The binder covered a surface of a Bacillota nitroreductase family protein where loops, strands and helices met, presenting nonpolar side chains, exposed backbone and charged groups. The structures described here were models, and every effect on binding was calculated, not measured.

Target sequence: MLKDLLKKSRSYRSFDESVTFTEEQLKEFVDHVRYAPSSINRQTLRYRLIFEPDEVREMRPLTTWAIALKDYRLPPEGHHATAFIVICQDTESRLRPENYMKDVGICAQMILLAAAEAGYGGCMIGSFRPDRVAAAFHIPERYAPTLVVALGKPDEEITLVPVGEDGDIRYYRDENGHHFVPKRSLEEILIK

Starting 64-residue minibinder: MDELLEETLKKIKKHFIHLGKSKKKIEEAVKKARKAYAKRDKGKTDEEIEDAIWKKVLELIDHY

Folding the sequences together gives this model.
């Protein structure tokens, strides 16, 4: 069922480093974005796959995770992502962010859903060094990094909970480190 | 020095604007980074200074 897949696909920040990806697996995830809608069907996004162990290690320090969880250093040491996909905008398209950033979000989520269906998971990361990422992975200046999708086999559990009476939507962790994500009710998100 | 700082902050703002982060949150983070690096750290290369400024802002802006 589609909802079961949607519930399973969480923003994971802890992974089993023994589980790696092949280039073919990552290509398969990206193949799903070919069926996504885009602004006037422009399809201006380009993807750099990062799966080789040396490249994965190089990517890790270029990203920053979960700043809202101030007391946690995430991913925990030894529990890093084992692949990344850098979503880049083709700057020769001359599209402005308001035109292509919806496409970035759509395509990033399709990659994450494809990974979830295959038994993996990931996290979208906006807090990264675009200049360093482009240099490290030889991304031509034409393609501007816009978003990083981290991928791995999740080794944590994440629980969805209703937003409480205080209206607080901030995700949090309990004393055991279990991660909770408040979700607004259907009634709240519908305009009456 | 102000030139390197402001060039770095401009790149950072461009990145987060493209990600759709609110202008207010970007300016708040940039303001804190500008204050922290207002005076050049002598003995550091331009690259080391740029890296530090980026790290400061990346630690202040939560996006996903």
């Amino acid at each position: 069922m589609l909802k079961d897949l949607l519930k399973k696909s969480r923003s994971y920040r802890s992974f089993d480093e023994s589980v790696t990806f092949t280039e073919e697996q990552l290509k398969e995830f990206v193949d799903h974005v070919r069926y996504a809608p885009s602004s006037i069907n422009r399809q201006t996004l380009r993807y750099r796959l990062i799966f080789e162990p040396d490249e994965v290690r190089e990517m890790r320090p270029l990203t920053t995770w979960a700043i809202a969880l101030k007391d946690y250093r995430l991913p925990p040491e030894g529990h890093h992502a084992t692949a990344f996909i850098v979503i880049c905008q083709d700057t020769e398209s001359r599209l402005r962010p308001e035109n292509y950033m919806k496409d970035v979000g759509i395509c990033a989520q399709m990659i994450l859903l494809a990974a979830a269906e295959a038994g993996y998971g990931g996290c979208m990361i906006g807090s990264f060094r675009p200049d360093r990422v482009a240099a490290a992975f030889h991304i031509p200046e034409r393609y501007a990094p816009t978003l990083v999708v981290a991928l791995g086999k999740p080794d944590e559990e994440i629980t969805l909970v209703p937003v409480g009476e205080d209206g607080d939507i901030r995700y949090y962790r309990d004393e055991n480190g279990h991660h909770f994500v408040p979700k607004r009710s259907l009634e709240e998100i519908l305009i009456k | 020095m102000d030139e390197l700082l402001e060039e770095t902050l401009k790149k950072i703002k461009k990145h987060f604007i493209h990600l759709g982060k609110s202008k207010k949150k970007i300016e708040e983070a940039v303001k804190k980074a500008r204050k922290a690096y207002a005076k050049r750290d002598k003995g550091k290369t331009d690259e080391e200074i740029e890296d530090a400024i980026w790290k400061k802002v990346l630690e202040l802006i939560d996006h996903y």

Each mutant was built on and compared with the baseline, the best design up to that point.

Substituting H to G at position 15 and E to I at position 59 lowered predicted affinity. In helix 1, binder H15 had packed against target F128 and P130 and hydrogen-bonded to the G126 backbone, whereas binder E59, in helix 3, only grazed target I67. The mutant could not be placed reliably. Losing the ring was a plausible cause, although the substitutions were not separated.

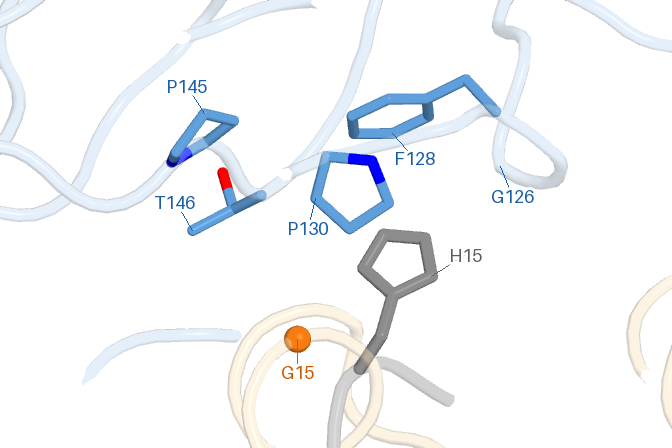
H to G at position 15 near target G126, F128 and P130, with the old side chain gray, the new residue orange and the target blue. Dashes in these pictures mark polar contacts in a single prediction; the text follows the consensus of the predictions, so the two can differ.

With H to E at position 15 and D to I at position 62, predicted binding was reduced and the binding mode uncertain. Binder loop residue D62 had made only marginal contact with target I67 and A68. A carboxylate may have been a poor replacement for histidine against target F128 and P130, but either change could have contributed.

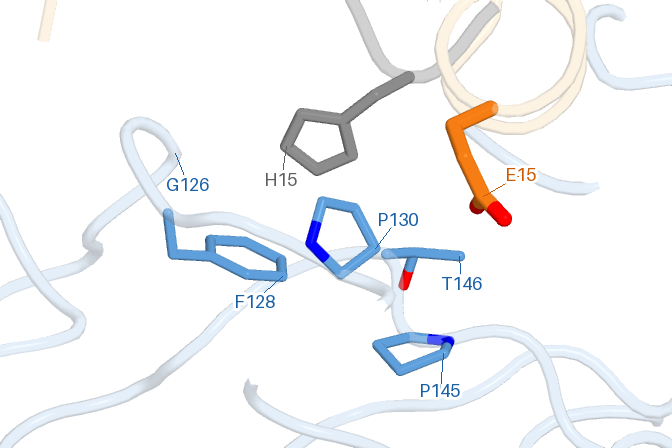
H to E at position 15, with target G126, F128 and P130.

The substitution E to Q at position 50 was predicted to be deleterious. Binder E50, in helix 3, lay near the like-charged target D131, yet neutralizing it left no dependable pose. That contact did not explain the result; attraction to the neighboring target arginines may have mattered more.

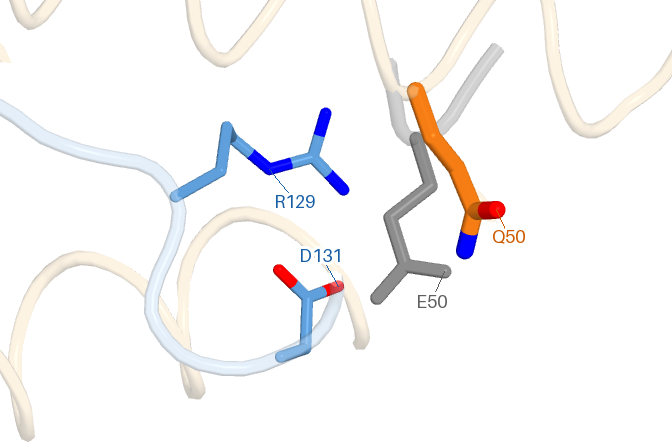
E to Q at position 50, with target R129 and D131.

Combining W to Q at position 54 with D to F at position 62 gave a poorer predicted binder. Binder W54, in helix 3, had rested on target R129 and P130, offering a broad ring surface that glutamine lacks. The mutant's placement was uncertain, and the effect of F62 could not be distinguished.

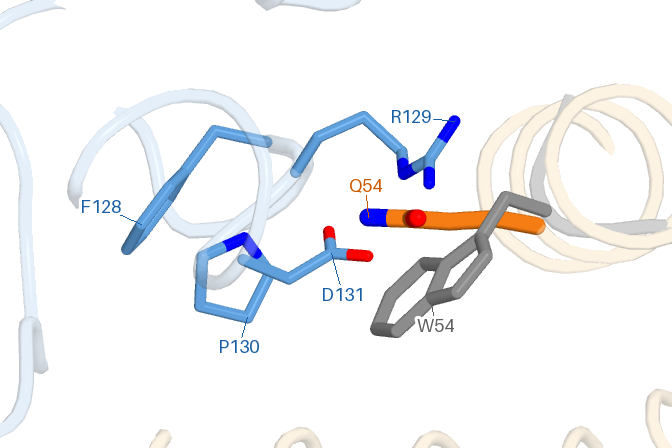
W to Q at position 54, overlaid on the earlier pose, with target R129 and P130.

Changing L to K at position 58 was predicted to be roughly neutral. Binder L58, in helix 3, had packed against target S127, F128 and R129, while lysine only brushed G126 in a different pose. The contacts did not show why this was tolerated, and the starting design remained the baseline.

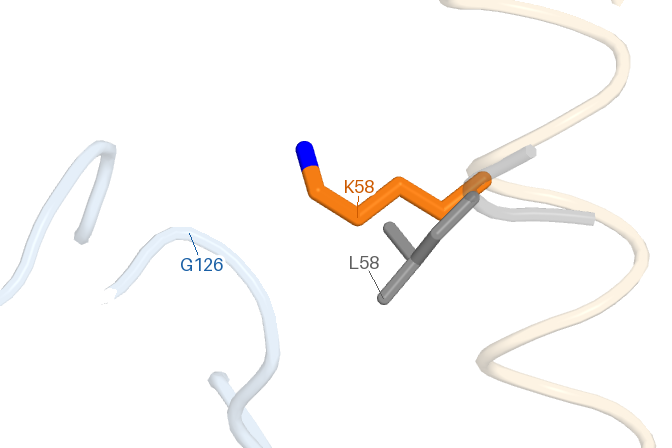
L to K at position 58 near target G126, with the old binder overlaid on the new pose.

Predicted affinity was much higher after F to G at position 16 and E to Y at position 59. Binder F16 had lain against target S127; glycine made no persistent contact, while the new tyrosine packed on target I67. The pose shifted, bringing binder K11 and K14 into salt bridges with target D131 and E141, respectively. Binder H15 and L19 lost their contacts with target G126, and binder H18 left target P97. Reduced bulk in helix 1 and added packing from helix 3 may together have allowed a better fit. This mutant became the baseline.

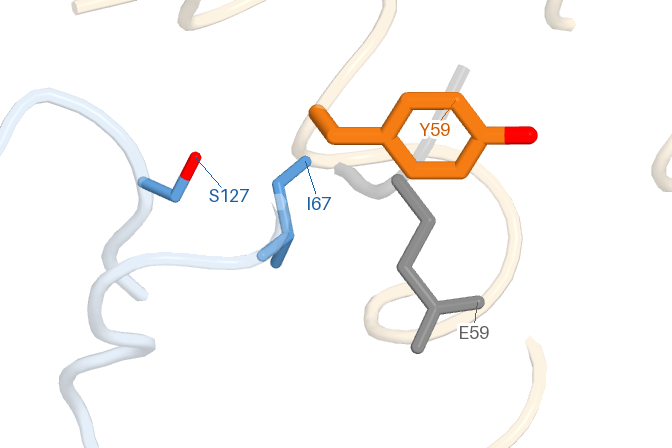
E to Y at position 59 near target I67 and S127, with the old binder overlaid on the new pose.

The mutant carrying D to V at position 51 and D to N at position 62 was expected to be a much weaker binder. Binder D51 had formed salt bridges with target R129 and R132, and binder D62 now lay against target G126 and S127. No reliable pose emerged. Valine cannot pair with arginine, a likely cost, though N62 was not tested alone.

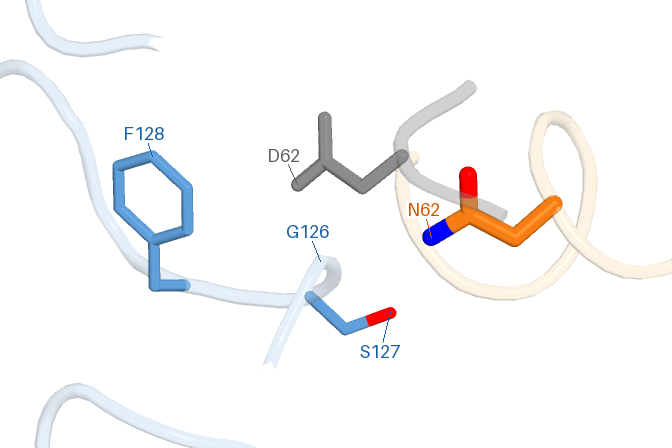
D to N at position 62, overlaid on the earlier pose, with target G126, S127 and F128.

Introducing L to I at position 19 and L to F at position 58 sharply reduced predicted binding. Binder L19 had packed against target M101 and T146, but isoleucine held no lasting contact, perhaps because it branches closer to the backbone. Binder F58 met target S127 and F128, as leucine had. As the pose shifted, binder H15 lost target F128, and binder H18 lost its packing on target Q89 and Y100.

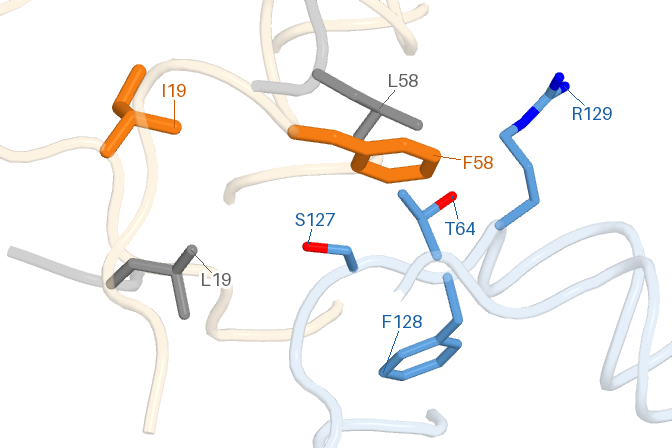
L to I at position 19 and L to F at position 58, with target T64, S127, F128 and R129 and the old binder overlaid on the new pose.

Reverting Y to E at position 59 lowered predicted affinity. Glutamate scarcely reached target I67. Although binder L58 gained contact with target R129, binder H18 lost packing on target Q89 and Y100 and its hydrogen bond to the A144 backbone. Tyrosine therefore appeared to account for part of the earlier gain, possibly by steadying the whole pose.

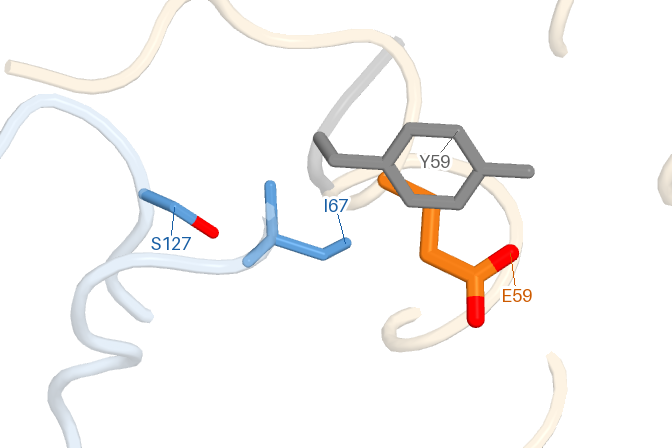
Y to E at position 59, with target I67 and S127.

Together, H to N at position 18 and D to A at position 51 were predicted to be strongly deleterious. Binder H18 had packed among target Q89, Y100, A144 and T146, hydrogen-bonding to Y100 and to the backbone of A144 and P145. The shorter asparagine might not span this site, and alanine could not keep the salt bridges to target R129 and R132. The mutant lacked a trustworthy pose, and the loss could not be apportioned.

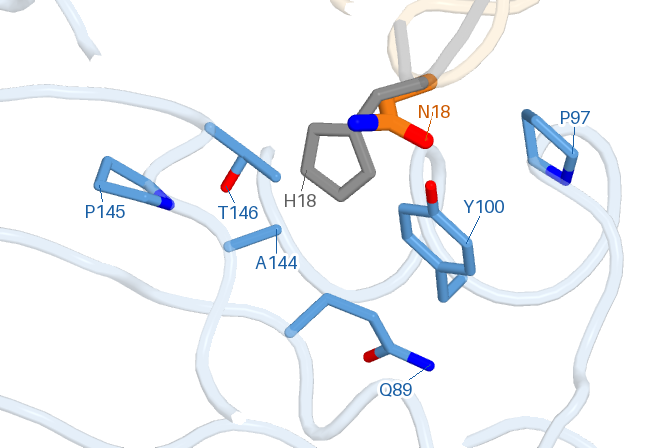
H to N at position 18, with target Q89, Y100, A144, P145 and T146.

A much poorer predicted binder resulted from L to W at position 19. Tryptophan contacted target P130 instead of M101 and T146. Binder H15 lost target F128, and binder H18 lost target Q89 and a backbone hydrogen bond with Y100. As with isoleucine, hydrophobicity alone seemed insufficient without leucine's shape.

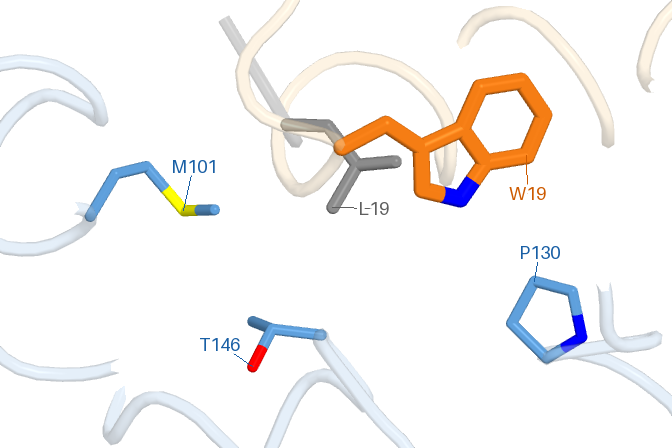
L to W at position 19, with target M101, P130 and T146.

Predicted binding was greatly reduced by H to R at position 15 with Y to E at position 59. Arginine kept target P130 and hydrogen-bonded to the P145 backbone but gave up F128, while glutamate again only grazed target I67. Binder H18 lost its contacts with target P145 and T146 and its hydrogen bond to A144. The loss exceeded that from E59 alone, suggesting that arginine carried its own cost.

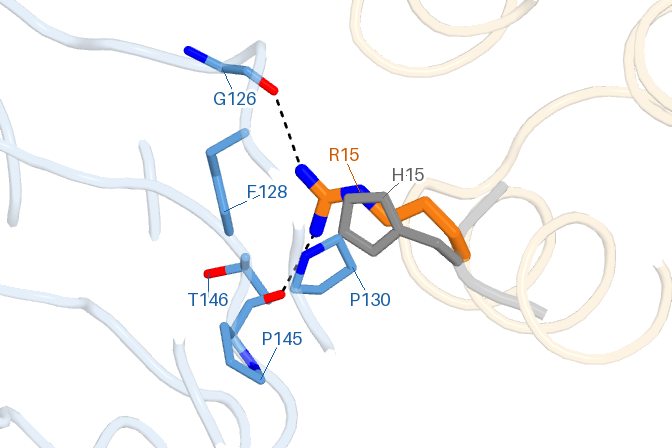
H to R at position 15, with target F128, P130 and P145.

On its own, L to F at position 58 was predicted to be beneficial. The larger ring retained target S127 and F128 and also reached T64 and R129, apparently filling the site more completely. Binder D62 exchanged packing on target S127 for a backbone hydrogen bond, binder Y64 lost target L147, and binder K11 approached the like-charged target R129. This mutant became the baseline, and its result implicated I19 in the earlier loss from the paired substitutions.

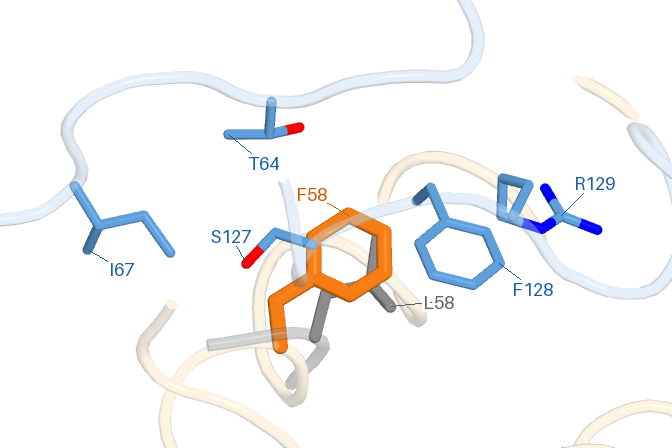
L to F at position 58, with target T64, S127, F128 and R129.

The substitution H to W at position 15 made predicted affinity much lower. Tryptophan touched target P130, A144 and P145 but not F128. Binder Y64 regained target L147, while binder K14 lost its salt bridge to target E141. The indole may have been too large to sit where histidine had.

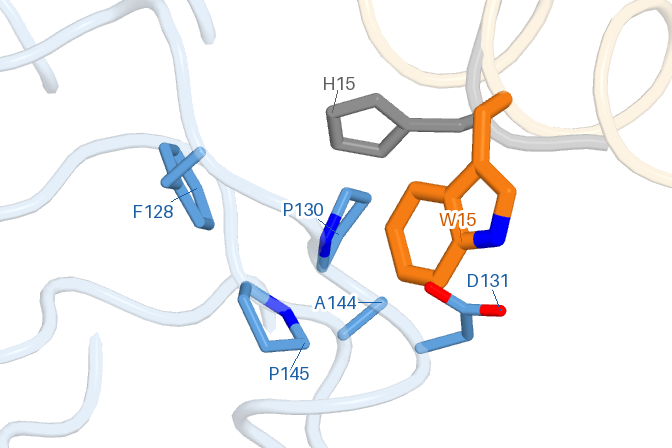
H to W at position 15, with target F128, P130, A144 and P145.

Restoring G to F at position 16 and F to L at position 58 gave what was expected to be a far weaker binder. Binder F16, like glycine, made no persistent target contact. Binder L58 retained only target S127, and binder D62 lost its backbone hydrogen bond to that residue. The drop exceeded the earlier gain from F58, hinting that bulk at position 16 was also unfavorable, for reasons its contacts did not reveal.

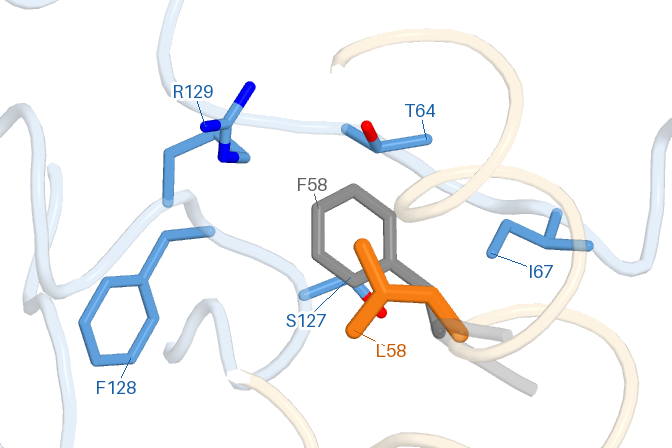
F to L at position 58, with target T64, S127, F128 and R129.

The best design carried F to G at position 16, L to F at position 58 and E to Y at position 59. Its interface was modelled with confidence, and it was a far better predicted binder than the starting design.

Final sequence: MDELLEETLKKIKKHGIHLGKSKKKIEEAVKKARKAYAKRDKGKTDEEIEDAIWKKVFYLIDHY

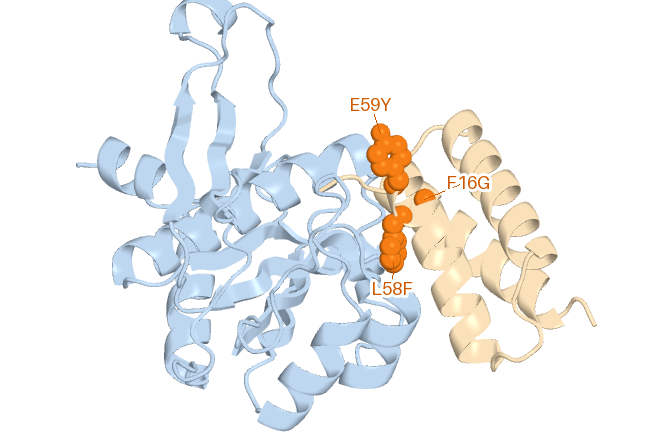
The final complex, with the target pale blue, the binder pale orange and the side chains that differ from the start as orange spheres.

Overall, the predictions favored a close fit from binder helix 1: a compact histidine at position 15 against target F128 and P130, leucine at 19 against M101 and T146, and probably little bulk at 16. Binder H18 supplied packing and hydrogen bonding around target Y100, though it was never changed alone.

In helix 3, they favored aromatic side chains: phenylalanine at 58 across target T64 and S127 to R129, tyrosine at 59 toward I67 and, less certainly, tryptophan at 54 on R129 and P130. Complementary charges completed the final interface, with binder E47, E50 and D51 facing target R129 and R132, and binder K11 and K14 paired with target D131 and E141. The changes to avoid, by these predictions, were replacing binder H15, reshaping or enlarging L19, returning position 59 to glutamate, and removing the negative charge at 50 or, probably, 51.